Mutating a minibinder against glucosamine-phosphate N-acetyltransferase

The target was a glucosamine-phosphate N-acetyltransferase from Planctomycetales, or possibly one domain of it: MTVTPPPGLVVRLMDARDLQRGFLETLSALKPTELSHEAAVSVFQRRLRSKVHTYVALLENQVIGTASLMIEPKFLHGGSAVGHIEDVAVRQSEQHHGIGLALMKHLFEVCQQAGCYKVILDCAPDVAPFYEKLGFHQWALGYRVDLQIQPTA

The starting design was a 90-residue minibinder: MLKEQKEVLKYAAMLKVAFKKDKKLVGMIQEAADLFVESYDEQSEDKFDKGDDIHVEVMKEIYKSGNEKAIYAGLDMLNAGNALYMMMLQ

Folding the sequences together gives this model.
């Protein structure tokens, strides 16, 4: 059965006003945040300048889903690119309504237009079926080391 | 002048009126606006970066004020500056 997103859903690049449209609340569906709005402006601008792109799904002028995308230009594969997806979050009350699907389809289109030969992400095992239905397959192991946060910015 | 450059100046003017008694803040608002506009005219990422750093500090003061209209004007100024940045990178 095909899940269809709600009518009127908009998927686009985040802009600064989205911080006043429930962005931090929606992001907290993924992991609680303790970020003030003024600190969030700083993070938003640092992401812009570092080419970490934030996409939002909006319904009735409220952010109900978000995903991050970084496009990595490669020396390999004839100078093509890789799309890196991070921080996919959908507001709990809106899960199962095709919001994640709409976000991911938009990101695939962006990646195709940017010349990406693949799109990669990491996910917890319990959400793997969602990504597998989108055409992802498990291809590598994820490895992580935790580092101490520097006290000065 | 581009529409986005005019928008930077428009929102900067609104903010300068809202905070007219704070001459330091008014100066910072004007400096950020000038840097955003000049960054596109000169195709200078360095000027965008400097304007951005100043405007982030401006936003801290605007949020402290609690003036909701000023918050939106500050975010709109930022959106216009960011649009200039994005066009410069194309």
């Amino acid at each position: 059965m095909t899940v269809t997103p709600p009518p009127g859903l908009v998927v686009r690049l985040m802009d600064a006003r989205d911080l006043q449209r429930g962005f931090l609340e929606t992001l907290s569906a993924l992991k609680p945040t303790e970020l003030s709005h003024e600190a969030a402006v700083s993070v938003f601008q640092r992401r812009l300048r570092s080419k970490v792109h934030t996409y939002v799904a909006l319904l009735e002028n409220q952010v109900i889903g978000t995903a991050s995308l970084m496009i990595e230009p490669k020396f390999l594969h004839g100078g093509s690119a890789v799309g890196h997806i991070e921080d996919v979050a959908v507001r709990q009350s809106e899960q199962h309504h095709g919001i994640g699907l709409a976000l991911m389809k938009h990101l695939f289109e962006v990646c195709q237009q940017a010349g990406c030969y693949k799109v990669i992400l990491d996910c917890a095992p319990d959400v793997a079926p969602f990504y597998e239905k989108l055409g992802f397959h498990q291809w590598a192991l994820g490895y992580r080391v935790d580092l101490q946060i520097q006290p000065t910015a | 002048m581009l529409k986005e450059q005019k928008e930077v100046l428009k929102y900067a003017a609104m903010l300068k009126v809202a905070f007219k008694k704070d001459k330091k803040l008014v100066g910072m608002i004007q400096e950020a606006a000038d840097l955003f506009v000049e960054s596109y005219d000169e195709q200078s990422e360095d000027k965008f970066d400097k304007g951005d750093d100043i405007h982030v500090e401006v936003m801290k003061e605007i949020y402290k004020s609690g003036n909701e209209k000023a918050i939106y004007a500050g975010l709109d100024m930022l959106n216009a500056g960011n649009a200039l940045y994005m066009m410069m990178l194309q």

The site was mostly helical. The binder's third helix lay along the target's His37, Glu38, Val41, Ser42, Gln45 and Arg49, while its fourth met Asp15, Ala16, Arg17, Gln20, Gln45 and Leu48. All structures and binding outcomes here were computed, not measured. Each trial mutated the best binder so far, called the parent.

In the first trial, what D52N+Y72L+L75Y+L89Y did was reduce predicted binding. Asn52 kept a hydrogen bond to the target's Gln45 but gave up the salt bridge to Arg49, and Leu72 lost touch with Gln20. The bulkier Tyr75 reached the target's Leu19 and His37 and hydrogen-bonded to Gln20 and His37, while Tyr89 found no steady partner. Elsewhere, the binder's Asp53 lost its salt bridge to Arg49 and its Glu45 gained one. No single mutation could be blamed, and the parent stayed.

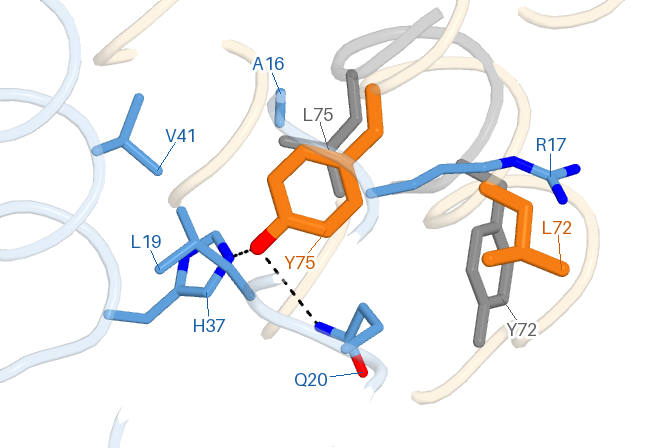
L75Y and Y72L near the target's Arg17, Gln20 and His37, with old side chains gray, new ones orange and target residues blue. Only one of the repeated predictions is pictured each time, with dashes for its possible hydrogen bonds; a bond that most other predictions lack is treated as absent in the text.

With M86R, the binder was predicted to hold the target more tightly. On the fourth helix, Met86 had only grazed the target's Leu48, whereas Arg86 packed against it. Arginine's hydrocarbon stem can cover a nonpolar neighbor while its charged tip stays in water, which may explain the gain. This variant became the parent.

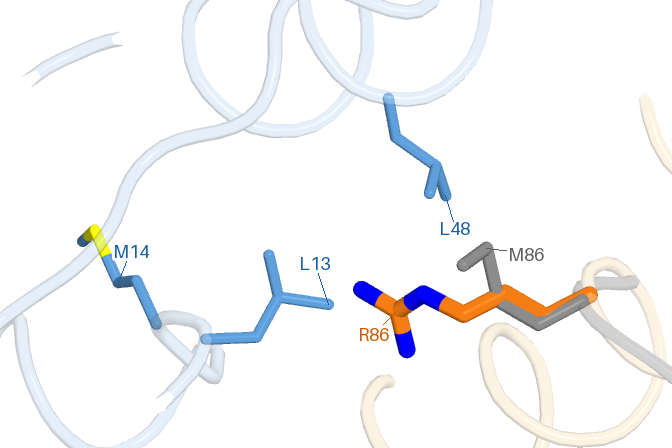
M86R with the target's Leu13, Met14 and Leu48.

The thing to know about Y63K is that it greatly weakened the modelled interaction. Tyr63, on the third helix, had rested against the target's His37 and Glu38 and hydrogen-bonded to Gln20. With lysine there, the binder had no reliable placement. A flexible, charged chain probably could not replace the broad, rigid ring, even with an acidic target residue nearby. The mutation was dropped.

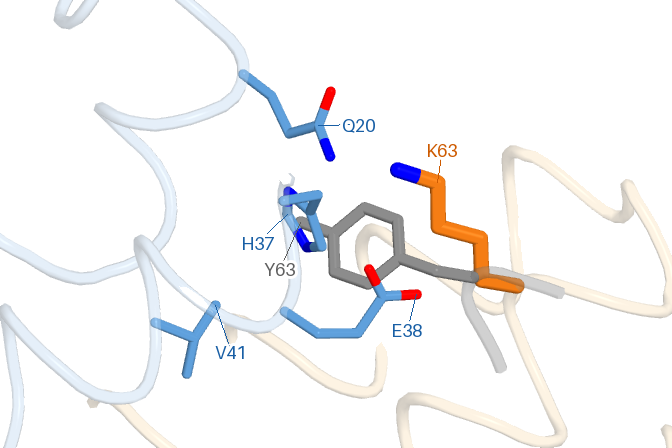
Y63K with the target's Gln20, His37, Glu38 and Val41.

K60E+Y63M+I71L+D76E rendered the binder far less sticky in the prediction, and no dependable pose emerged. In the parent, Lys60 had touched the target's Glu38, Ile71 had touched Gln20, and Asp76 had formed a salt bridge with Arg17. Removing the Tyr63 ring again was a likely cause, though an acid near Glu38 or the other changes could also have contributed. None was kept.

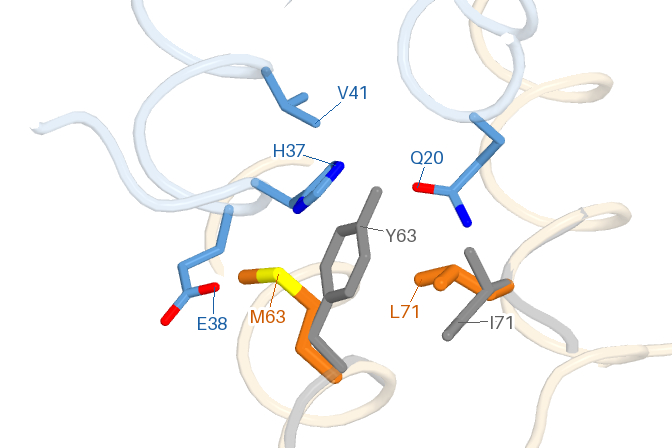
Y63M and I71L, laid onto the parent's pose, with the target's Gln20, His37, Glu38 and Val41.

What V17K did was leave predicted binding about as it was. This position lay on the binder's first helix, where neither valine nor lysine made steady contact with the target. The parent was retained.

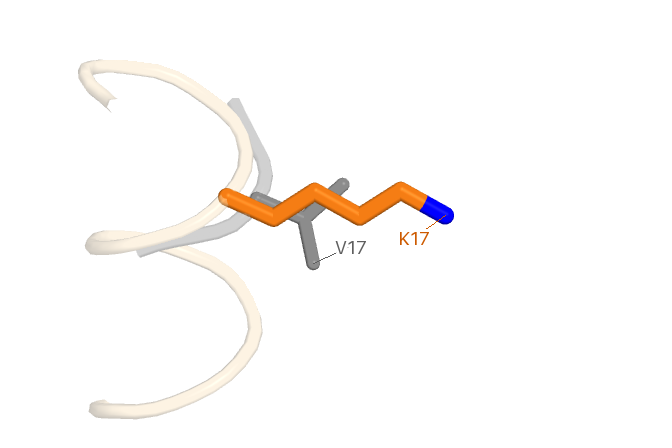
V17K, with no target residue close enough to be drawn.

As for D52S, the binder was expected to grip the target more tightly. Asp52, on the third helix, had packed against and hydrogen-bonded to the target's Gln45 and formed a salt bridge with Arg49. Ser52 kept only the hydrogen bond, so the contacts alone did not explain the gain. Perhaps a small, neutral side chain fitted more easily, or cost less to remove from water. D52S joined M86R in the parent.

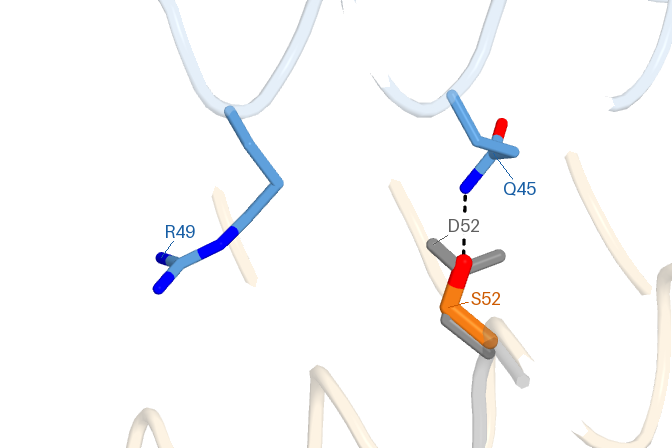
D52S with the target's Gln45 and Arg49.

I71V left the computed interaction essentially alone. Valine is one carbon shorter than isoleucine, yet it still packed against the target's Gln20 from the fourth helix, suggesting that the extra carbon added little. The parent kept Ile71.

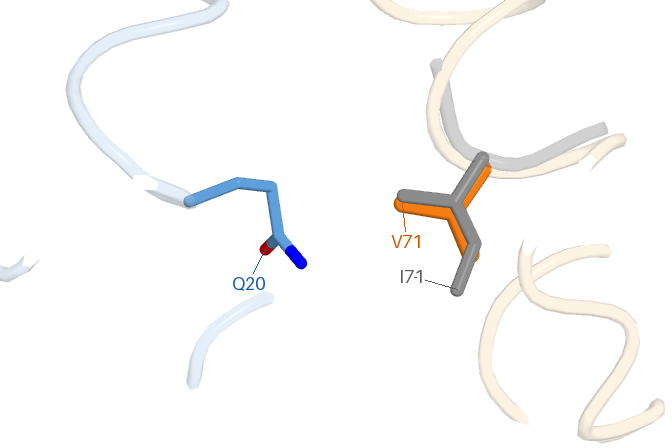
I71V beside the target's Gln20.

D49S made the binder no more or less sticky in the model. The binder's Asp49, on the third helix, had packed against the target's Arg49 and formed a salt bridge with it. Serine hardly reached that arginine, but the binder's Ser52 picked up a hydrogen bond to it, possibly compensating. The mutation was not carried forward.

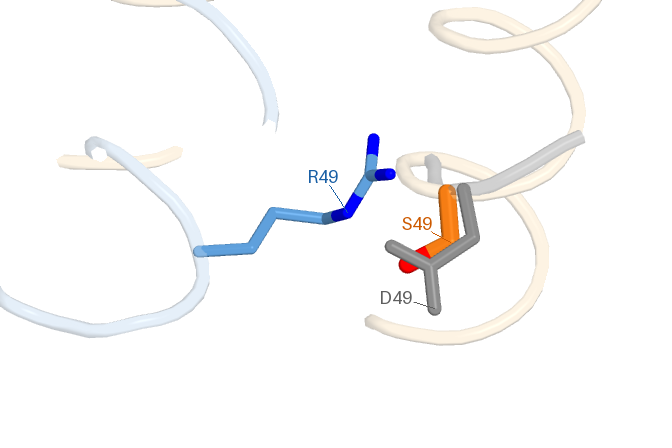
D49S beside the target's Arg49.

What F48P+D76G+Y85I+L89F did was cut predicted binding sharply. The binder's Phe48 and Tyr85 had both packed against the target's Leu48 and Arg49, with Tyr85 also hydrogen-bonding to the arginine. Neither replacement made steady contact, nor did Phe89, and Gly76 gave up the salt bridge to Arg17. The hydrogen bonds from the binder's Ser52 to Gln45 and Tyr63 to Gln20 also disappeared. Proline and glycine tend to destabilize helices, so lost contacts and a disturbed backbone were both plausible causes. The set was discarded.

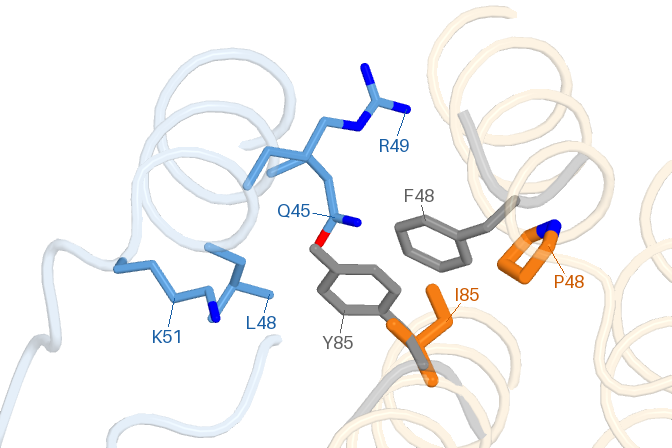
F48P and Y85I with the target's Gln45, Leu48, Arg49 and Lys51.

With D49E, the binder was predicted to hold the target much as the parent did. The longer glutamate packed against the target's Arg49 without forming a salt bridge, and the binder's Ser52 again hydrogen-bonded to that arginine. As with serine, the charge pair appeared dispensable. The parent was unchanged.

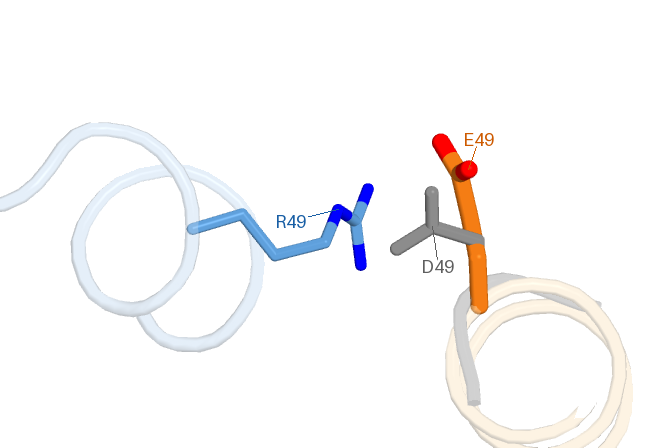
D49E beside the target's Arg49.

The thing to know about E45N+N79D+R86Y+L89F is that it barely altered the modelled interaction. The binder's Asn45 lost the salt bridge that glutamate had made with the target's Arg49. Asp79 kept asparagine's hydrogen bond to the backbone of Ala16 and added one to the backbone of Arg17, but sat near the like-charged Asp15. Tyr86 packed against the target's Leu13 and Leu48, where Arg86 had only brushed Leu48 in this parent, and Phe89 made no steady contact. Gains and losses may have cancelled, and nothing was adopted.

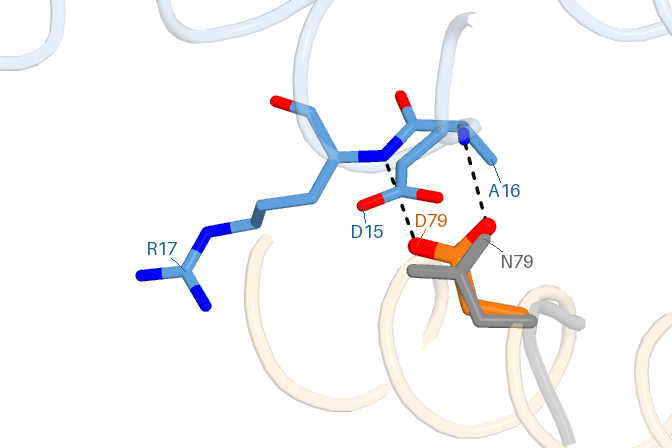
N79D with the target's Asp15, Ala16 and Arg17.

I71L+Y72F+N79D+N82E rendered the binder much less sticky by prediction, leaving no trustworthy pose. All these positions lay on the fourth helix, where Ile71 had met the target's Gln20 and Tyr72 had met Arg17 and Gln20. Asn82 had hydrogen-bonded to Gln45 and packed against Leu48, so a longer, charged glutamate may have fitted poorly, especially alongside another new acid at 79. That explanation was not tested separately. The parent stayed.

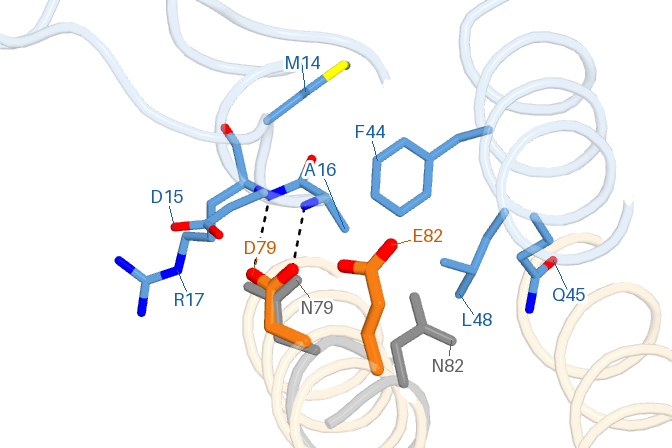
N79D and N82E with target residues including Asp15, Ala16, Gln45 and Leu48.

What K60R did was leave expected binding about level. Like lysine, arginine packed against the target's Glu38 from the third helix without forming a salt bridge, so the swap offered little that was new. Lys60 remained.

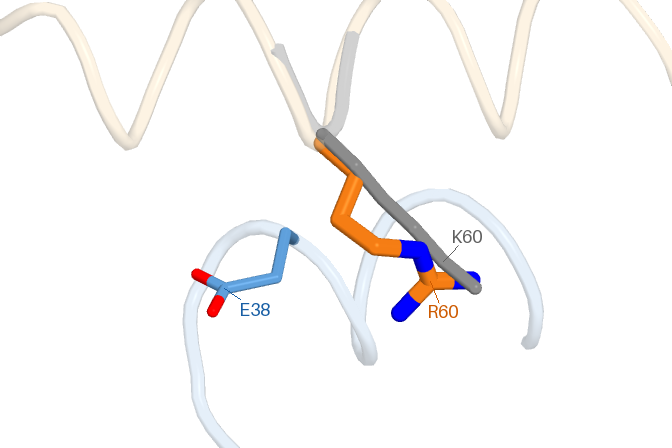
K60R beside the target's Glu38.

With D49N+Y72D+N79D+L89Q, the binder was predicted to bind more tightly. Asn49 replaced the salt bridge to the target's Arg49 with a hydrogen bond. Where Tyr72 had simply packed, Asp72 formed a salt bridge with Arg17 and a hydrogen bond with Gln20. Asp79 again bonded to the backbone of Ala16 and Arg17 despite the nearby Asp15, and Gln89, like leucine, only skimmed Lys51. Meanwhile, the binder's Lys60 left Glu38, and its Tyr63 gained contact with Val41 while losing the hydrogen bond to Gln20. Better charge matching around Arg17 was a plausible source of the gain, though no mutation was isolated. The whole set entered the parent.

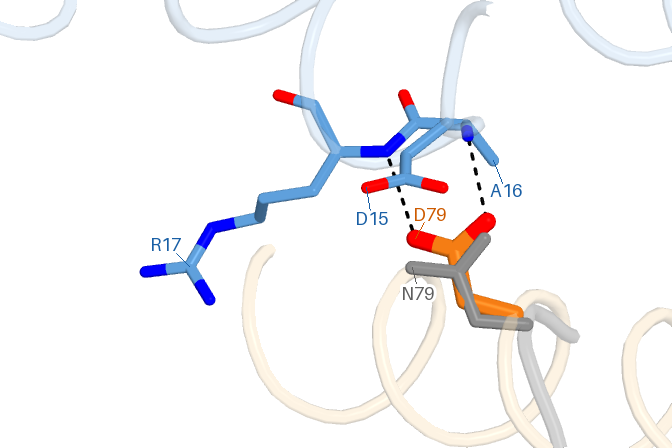
N79D with the target's Asp15, Ala16 and Arg17.

The reversion N49D left the computed interaction about the same. Aspartate restored the salt bridge to the target's Arg49 in place of asparagine's hydrogen bond. This suggested that the preceding gain had come from the other mutations in that set. The parent kept Asn49.

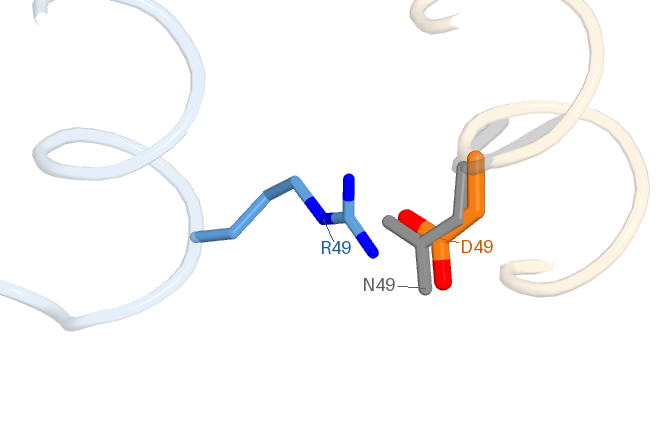
N49D beside the target's Arg49.

N49T+L75Q+Y85M+R86I made the binder far less sticky in the model, and it settled in a different pose. Leu75 had packed against the target's Ala16, Arg17 and Gln20, but Gln75 instead met Leu13 and His53 and hydrogen-bonded to Tyr55. Thr49 moved from the target's Arg49 to Arg17, Met85 from Leu48 to Ala16, and Ile86 lay against Val41, Phe44 and Gln45. Losing nonpolar packing at 75 and the ring at 85 may have undermined the original arrangement. The set was dropped.

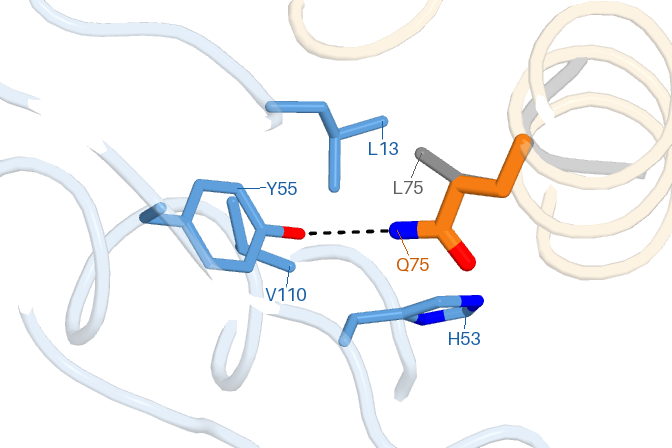
L75Q, with the parent laid onto the new pose, near the target's Leu13, His53, Tyr55 and Val110.

The best design carried D49N+D52S+Y72D+N79D+M86R+L89Q and was predicted to bind far better than the starting design, with a well-defined modelled interface: MLKEQKEVLKYAAMLKVAFKKDKKLVGMIQEAADLFVESYDEQSEDKFNKGSDIHVEVMKEIYKSGNEKAIDAGLDMLDAGNALYRMMQQ

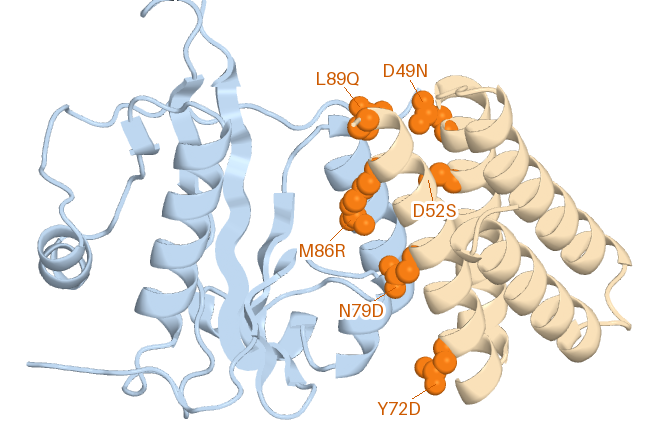
The final complex, with the target pale blue, the binder pale orange and side chains that differ from the start as orange spheres.

For this target, the predictions favored an aromatic ring at binder position 63, against the target's His37, Glu38 and Val41. The best design also kept nonpolar packing from its Val56, Met59, Leu75 and Leu78, with its Phe48 and Tyr85 covering the target's Leu48. Around the target's Arg17, the favored combination was aspartates at binder positions 72, 76 and 79, though their separate contributions remained unknown. The target's Gln45 was served by compact, neutral hydrogen-bonding partners, the binder's Ser52 and Asn82. Arginine was preferred to methionine at binder position 86.

The target's Arg49 kept a salt bridge with the binder's Asp53 but did not appear to need one from position 49 or 52. Binder position 49 tolerated several polar side chains, and 60 and 71 accepted K60R and I71V. The clearest thing the predictions advised against was replacing Tyr63 with a flexible chain. With less certainty, because the mutations came in groups, they also disfavored proline or glycine in the contacting helices, loss of the rings at 48 and 85, glutamine or tyrosine at 75, and glutamate at 82.